# Substitutions in a nanobody against an XRE-family regulator

The target was a Hyphomicrobiales transcriptional regulator with an XRE-family helix-turn-helix domain.

Target sequence: MSDTKKAPNDVDRHVGTRIRMRRTMLGMSQEKLGEALGITFQQVQKYEKGTNRVSASRLQQISTTLGVTIDYFYAGAEAATAGAGGFAEGAAAPYEADILTGESLKLLRSFNKIRDARVRRKLAELAAAIAGSSDE

Starting nanobody, numbered sequentially along the chain: QVQLVESGGGLVQAGGSLRLSCAASGYTSSINVMGWYRQAPGKERELVAGIIIISGLTYYADSVKGRFTISRDNAKNTVYLQMNSLKPEDTAVYYCAAELRGSYLKLYWGQGTQVTVSS

Computed backbone of the complex, before any changes:
Amino acid sequence: MSDTKKAPNDVDRHVGTRIRMRRTMLGMSQEKLGEALGITFQQVQKYEKGTNRVSASRLQQISTTLGVTIDYFYAGAEAATAGAGGFAEGAAAPYEADILTGESLKLLRSFNKIRDARVRRKLAELAAAIAGSSDE
Amino acid sequence: QVQLVESGGGLVQAGGSLRLSCAASGYTSSINVMGWYRQAPGKERELVAGIIIISGLTYYADSVKGRFTISRDNAKNTVYLQMNSLKPEDTAVYYCAAELRGSYLKLYWGQGTQVTVSS
């Protein structure tokens, strides 16, 4: 019997990342999401990390609670599942998205408040330039 | 583009009540989420309450749960924040926010309304 490692698969981690992104964008805590779903915040944490697979019925409940469609949680996952090796191998982005910090999320929320798309683009270009120059 | 206009702020003694209103115009059929945030001097803007328009589901910050109620007029694009049992710690500029369907990463903001709770 093989049960030594129940590592989350790439789709479970992707869904969890999308849940966390939506919840934090709304400003909702894990405790609040748990209250809205009738589950503990520890269960919310497990869903967001992808260590627990979210059942279809639970994901529908989460989608209603967070005001998104089911498709929101799978955006980008088709590329991950269809080319799972390529996306996971070439990007590593899905699991690193699970470690977004409070500072990064605050920056993203502030960035999204900028109404002028040209200003957003220039800010993104500035951040990239700073990140590149700091490698020296 | 959506416009949000807050009203109902003012000065009130601790223990008192206020009701804030936020009227939305422009792209109102696309509004997916509406909510209230607040920012006290020297502090970051924080969630107070939100409502998911299609389901009517509401959510609150722990600091206001049981004292504040968000509601929506079904016939209008207006949300309300009923604030009861006000405390001096509730003193802040209160901002209405809205999200349009399909733009899940962008919030539109009103200009804010001052709420001051004196002890």

All structures and outcomes here were computed rather than measured, and real binding may differ.

## 1. E99Y

With E99Y, the modelled complex seemed more loosely bound. Glu99, in the binder's CDR3, had formed a salt bridge with Arg22 on a target helix. With tyrosine there, the binder could not be placed reliably, plausibly because a bulky, neutral ring cannot balance arginine's positive charge. The starting design remained the running best.

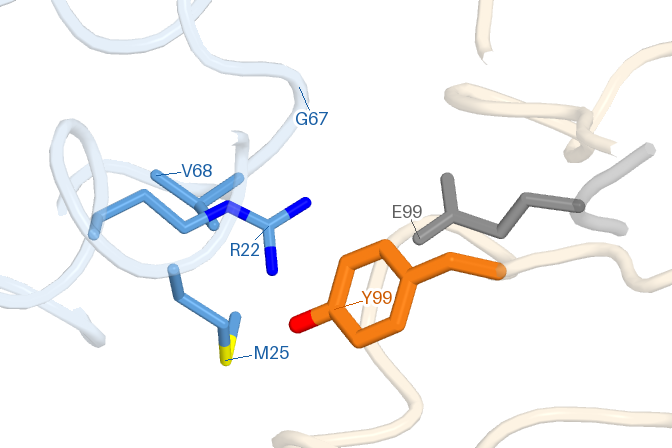
E99Y, with the old side chain in gray, the new one in orange, and target Arg22, Met25, Gly67 and Val68 in blue. Throughout, dashed lines are the polar contacts of just the one model drawn; the description keeps to bonds found in a majority of the models.

## 2. Y104F/L107R

The Y104F/L107R variant gained predicted affinity and became the running best. Both positions lie in CDR3. Tyr104 had packed against the target's Arg22, Val68 and Tyr72, and its backbone had hydrogen-bonded to Arg22. In the shifted pose, Phe104 lay against target Tyr95 instead.

Leu107 had rested on target Met25, whereas Arg107 hydrogen-bonded to that residue's backbone. Arginine's long side chain ends in donors well suited to a backbone carbonyl, but this variant alone could not assign the gain to either substitution.

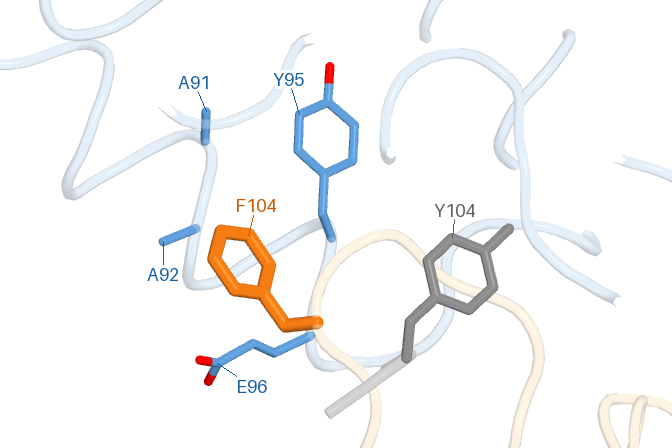
Y104F near target Ala91, Ala92, Tyr95 and Glu96, with the old binder superimposed on the new pose.

## 3. R107L

According to the prediction, the R107L variant bound the target far worse than the running best. Restoring leucine removed the side chain that hydrogen-bonded to the backbone of target Met25, and no dependable pose emerged. Because the binder's Phe104 stayed in place, this isolated Arg107 as important in that background, probably for its polar contact. Arginine was retained.

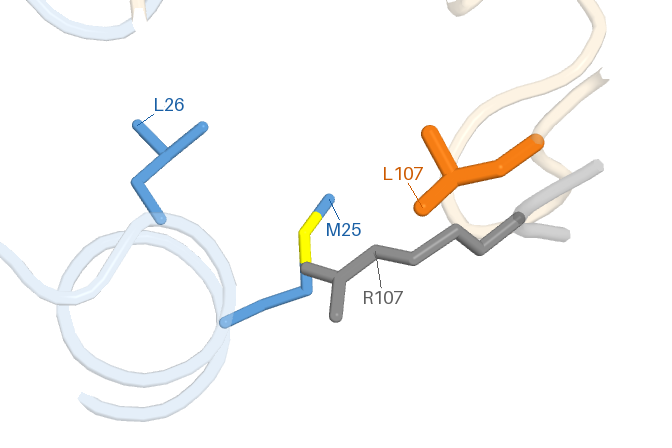
R107L beside target Met25 and Leu26.

## 4. L105E

L105E likely left complex formation about unchanged, and it was not adopted. Leu105 in CDR3 had packed against the target's Arg22, Met25, Val68 and Tyr72, while glutamate found no lasting partner.

The binder shifted, so that its Asn32 and Val33 lost their respective contacts with target Gly67 and Leu26. In exchange, its Val33 and Ile52 met Gly67, and its Leu100 reached target Arg115. These new contacts may have offset the losses, which would explain why a well-packed leucine proved replaceable.

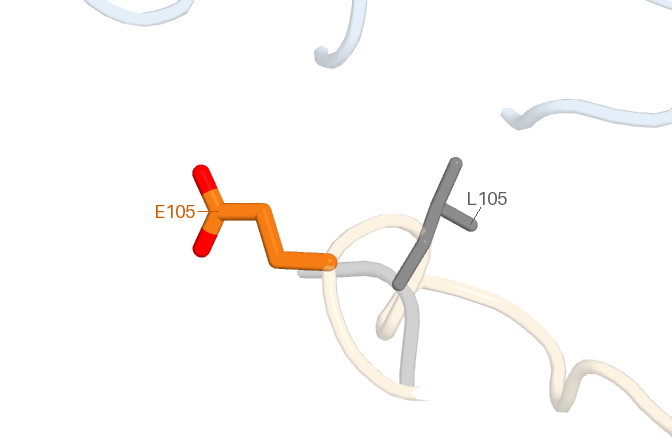
L105E, with the old binder superimposed on the new pose and no target residue near enough to draw.

## 5. Y59V

With Y59V, the predicted complex seemed much more loosely bound, so tyrosine stayed. Tyr59 in CDR2 had lain against the target's Leu26, Met28 and Lys32, whose side chains all offer nonpolar surface to a flat ring. The valine variant had no well-defined position on the target. Its short, branched side chain presumably could not cover the same patch.

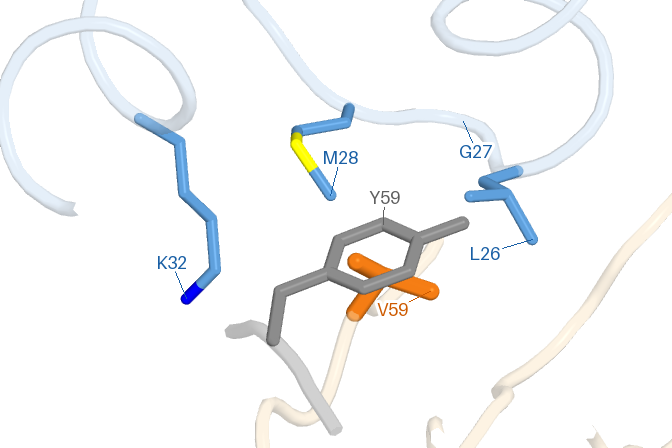
Y59V beside target Leu26, Gly27, Met28 and Lys32.

## 6. V33T

The V33T variant lost much of its predicted affinity and was set aside. Val33 in CDR1 had packed against target Leu26, and threonine left the docking uncertain. The two side chains have nearly the same shape, but threonine carries a hydroxyl in place of a methyl. The likely cost was putting a polar group against a leucine that offered no hydrogen bond in return.

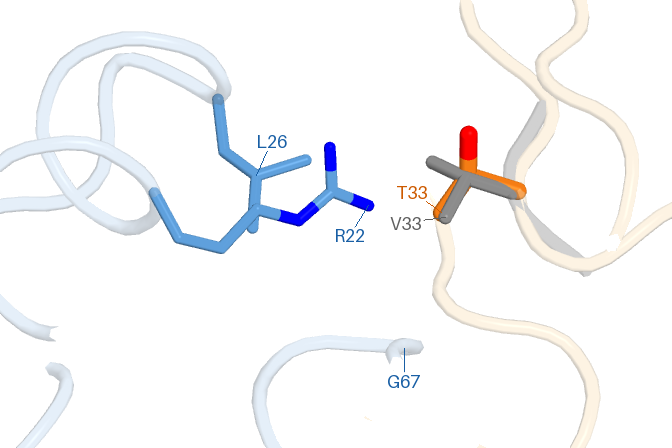
V33T near target Arg22, Leu26 and Gly67, with the variant superimposed on the earlier pose.

## 7. Y59I

In the prediction, the Y59I variant bound far worse than the running best. The packing of the binder's Tyr59 against target Leu26, Met28 and Lys32 gave way to an unreliable pose. Isoleucine is larger than valine and strongly hydrophobic, so nonpolar character alone was apparently insufficient. Tyrosine was again kept.

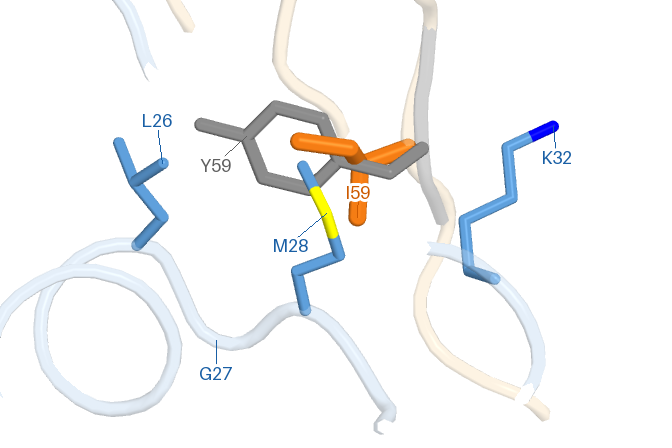
Y59I near target Leu26, Gly27, Met28 and Lys32, with the variant overlaid on the earlier pose.

## 8. Y59F

Y59F likely disfavored complex formation strongly, and the running best stood. Phenylalanine preserved the ring that had met target Leu26, Met28 and Lys32, yet the binder no longer settled convincingly. This pointed to a role for the missing hydroxyl. However, no hydrogen bond had been identified for the binder's Tyr59, so its contacts did not explain the loss.

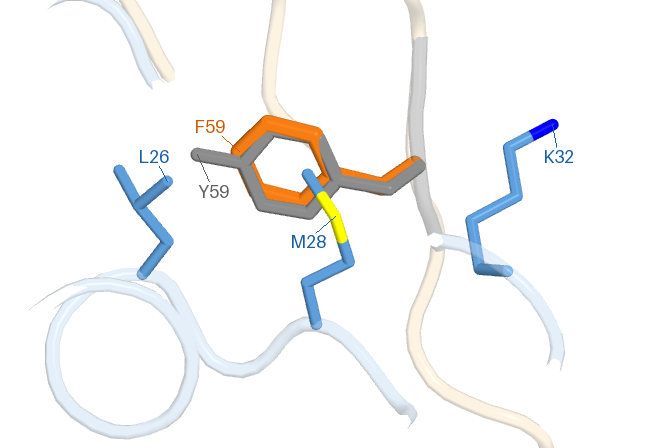
Y59F near target Leu26, Met28 and Lys32, with the variant overlaid on the earlier pose.

## 9. L57V

With L57V, the modelled complex seemed more tightly bound, making this the new running best. Leu57 in CDR2 had touched the target's Met28, Lys32 and Ala36, and the shorter valine kept only Ala36. The pose shifted, and the binder's Tyr59 gained packing against target Gly27. A smaller side chain may have let CDR2 seat itself more comfortably, even though position 57 itself touched less.

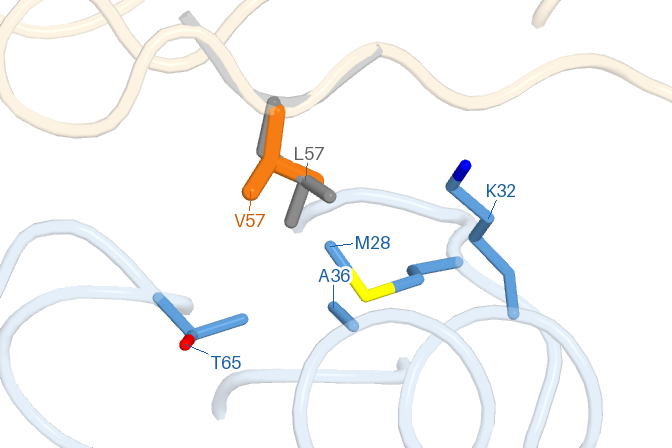
L57V near target Met28, Lys32, Ala36 and Thr65, with the old binder superimposed on the new pose.

## 10. N32S/R107Y

The N32S/R107Y variant lost predicted affinity and was not carried forward. Asn32 in CDR1 had packed against target Gly67 and hydrogen-bonded to its backbone, while the shorter serine only grazed Gly67 and Arg22. In CDR3, Tyr107 rested on target Asn112, giving up arginine's bond to the Met25 backbone.

The pose moved, and the binder's Phe104 lost contact with target Glu96. Losing the hydrogen bonds was a plausible cause, but the substitutions' separate effects were unknown.

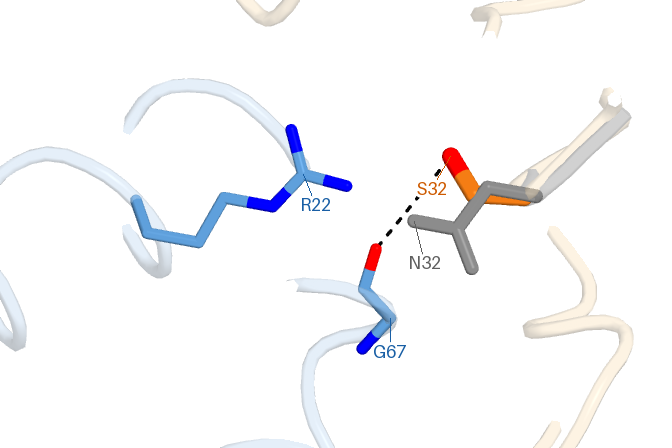
N32S near target Arg22 and Gly67, with the old binder superimposed on the new pose.

## 11. S55Y

The S55Y variant was predicted to bind far worse than the running best, so serine stayed. Ser55 in CDR2 had nestled against target Thr64 and hydrogen-bonded to its backbone. With tyrosine, no trustworthy arrangement was found. Tyrosine also has a hydroxyl, but holds it much farther from the main chain, and its ring probably crowded this close approach.

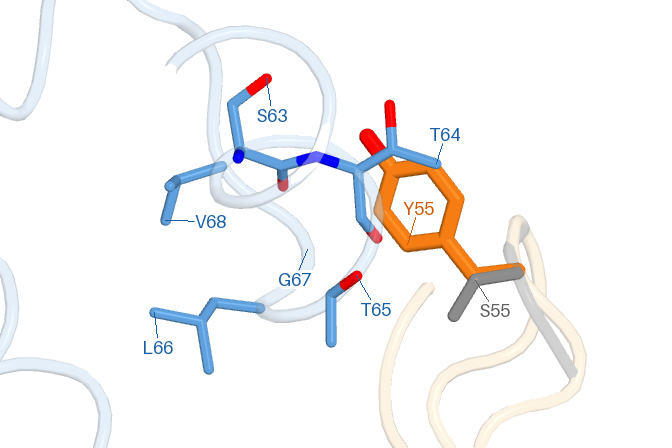
S55Y near target Ser63 through Val68, with the variant overlaid on the earlier pose.

## 12. Y59H/E99D

Y59H/E99D likely disfavored complex formation by a wide margin and was dropped. The binder's Tyr59 had covered target Leu26, Gly27 and Met28, and its Glu99 had paired with target Arg22. Histidine offers a smaller, more polar ring, while aspartate keeps the charge with a shorter reach. Either or both could have accounted for the variant's poorly defined pose.

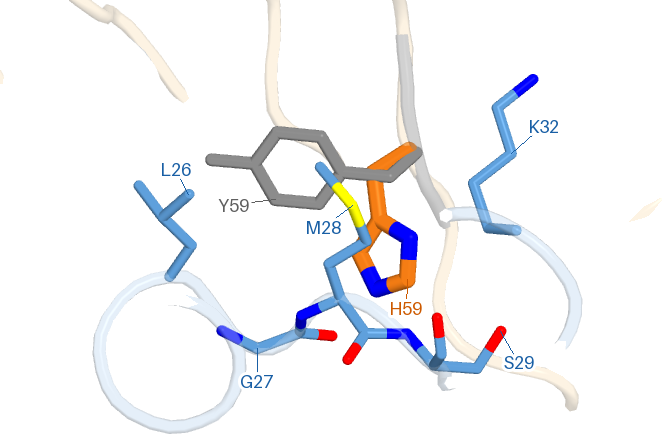
Y59H near target Leu26 through Ser29 and Lys32, with the variant overlaid on the earlier pose.

## 13. I54T

With I54T, the modelled complex seemed about as tightly bound, and the running best was unchanged. Ile54 in CDR2 had only brushed target Thr64, and threonine did the same. The pose shifted and the binder's Phe104 lost contact with target Glu96, at no evident cost. Position 54 probably tolerated a polar group because it was so lightly engaged.

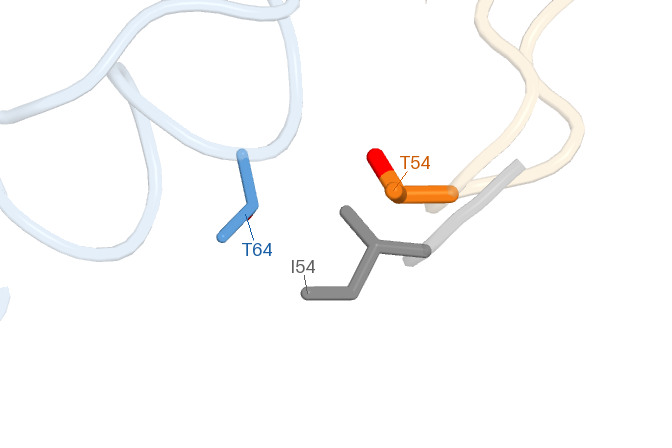
I54T beside target Thr64.

## 14. Y59H

The Y59H variant lost a great deal of predicted affinity and was discarded. Where the binder's Tyr59 had packed against target Leu26, Gly27 and Met28, histidine gave no credible docking. This substitution was therefore enough for a large loss without E99D, whose own effect remained unknown. With valine, isoleucine and phenylalanine also unfavorable, the site seemed to need tyrosine's particular combination of ring and hydroxyl.

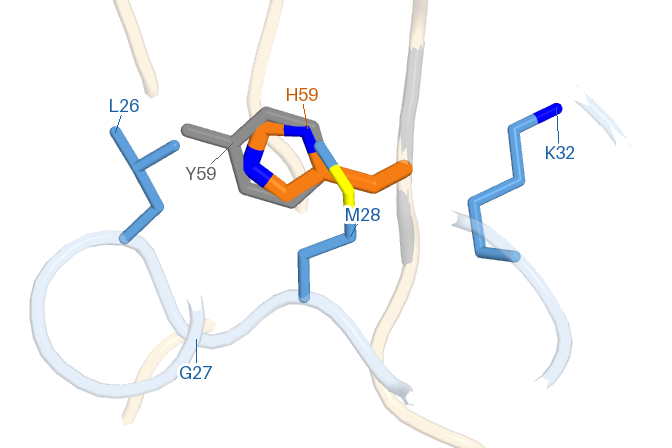
Y59H near target Leu26, Gly27, Met28 and Lys32, with the variant overlaid on the earlier pose.

## 15. E99L

According to the prediction, the E99L variant bound far worse than the running best, and glutamate was retained. Leucine could not reproduce the salt bridge from the binder's Glu99 to target Arg22, and the binder's placement became uncertain. Since leucine is close to glutamate in size, lost charge explained this result and that of E99Y better than bulk did.

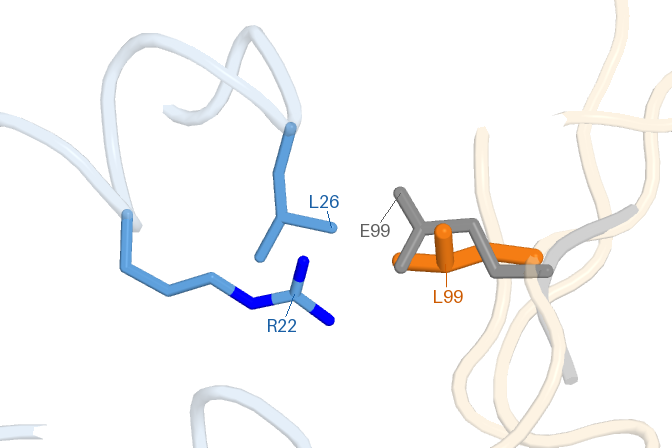
E99L near target Arg22 and Leu26, with the variant overlaid on the earlier pose.

## 16. F104Y

F104Y likely favored complex formation, and the variant became the running best. The binder's Phe104 had by now been packing against target Tyr72 and Glu96, whereas the restored tyrosine lay against Val68 and Tyr72. The pose shifted, and the binder's Asn32 lost its packing on target Gly67 but kept the hydrogen bond.

Valine may have made a better partner for the ring than charged glutamate, although no bond to the new hydroxyl was evident. The result also suggested that L107R had supplied the gain in variant 2.

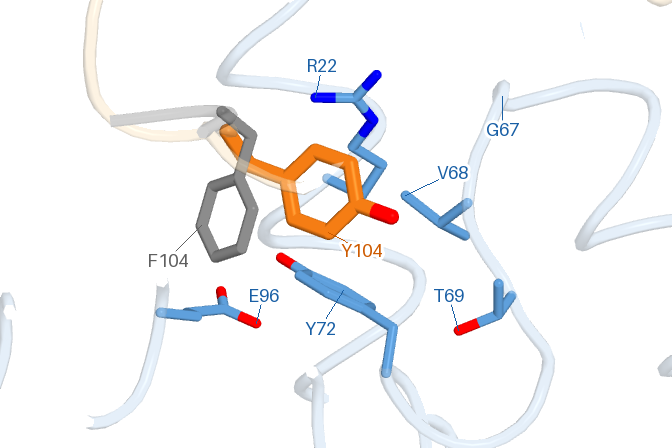
F104Y near target Arg22, Gly67, Val68, Thr69, Tyr72 and Glu96, with the old binder superimposed on the new pose.

## 17. I52Y/S103E

With I52Y/S103E, the predicted complex seemed much more loosely bound, and neither substitution was kept. Ile52 in CDR2 had packed against target Leu26 and Leu66, while Ser103 in CDR3 had no consistent partner. The variant could not be docked with any certainty. Tyrosine may have overfilled the space by the leucines, but an effect of the added negative charge could not be excluded.

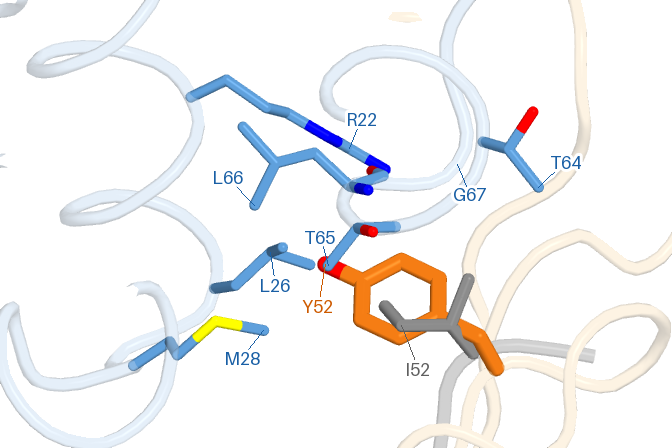
I52Y near target Arg22, Leu26, Met28 and Thr64 through Gly67, with the variant overlaid on the earlier pose.

## The final design

The best design overall was variant 16, which differed from the start only by L57V/L107R. It was predicted to bind far better than the starting nanobody, with a confidently modelled interface.

Final sequence: QVQLVESGGGLVQAGGSLRLSCAASGYTSSINVMGWYRQAPGKERELVAGIIIISGVTYYADSVKGRFTISRDNAKNTVYLQMNSLKPEDTAVYYCAAELRGSYLKRYWGQGTQVTVSS

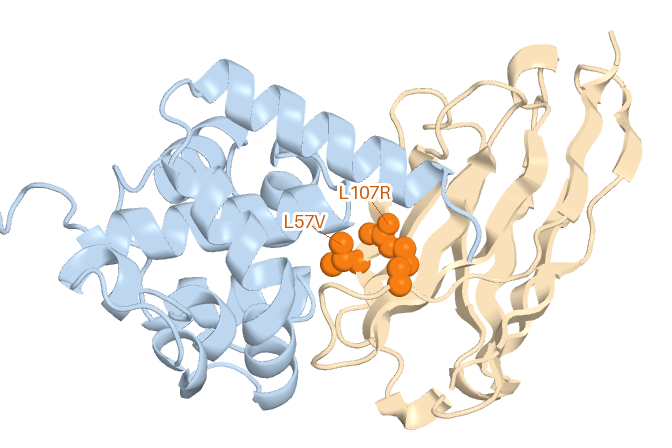
The final complex, with the target in pale blue, the binder in pale orange, and side chains that differ from the start as orange spheres.

## What this target wants from a binder

The predictions favored nonpolar packing around the target's Leu26, Gly27 and Met28, supplied by the binder's Val33, Leu47, Ile52 and Tyr59. Position 59 accepted none of the alternatives to tyrosine that were tried. Nearby, a compact valine was preferred to leucine at binder position 57, ending up against target Ala36 and Thr65. Tyrosine was preferred to phenylalanine at binder position 104, against target Val68 and Tyr72.

Among polar contacts, the predictions favored glutamate at binder position 99 to pair with target Arg22. They also favored hydrogen bonds to the target's backbone, from Arg107 to Met25, from a small Ser55 to Thr64 and, less certainly, from Asn32 to Gly67. Binder positions 54 and 105 each tolerated a polar replacement.

The changes to avoid, according to the model, were replacing Tyr59, removing the charge at position 99, making position 33 polar, putting a bulky ring at position 55, and giving up Arg107.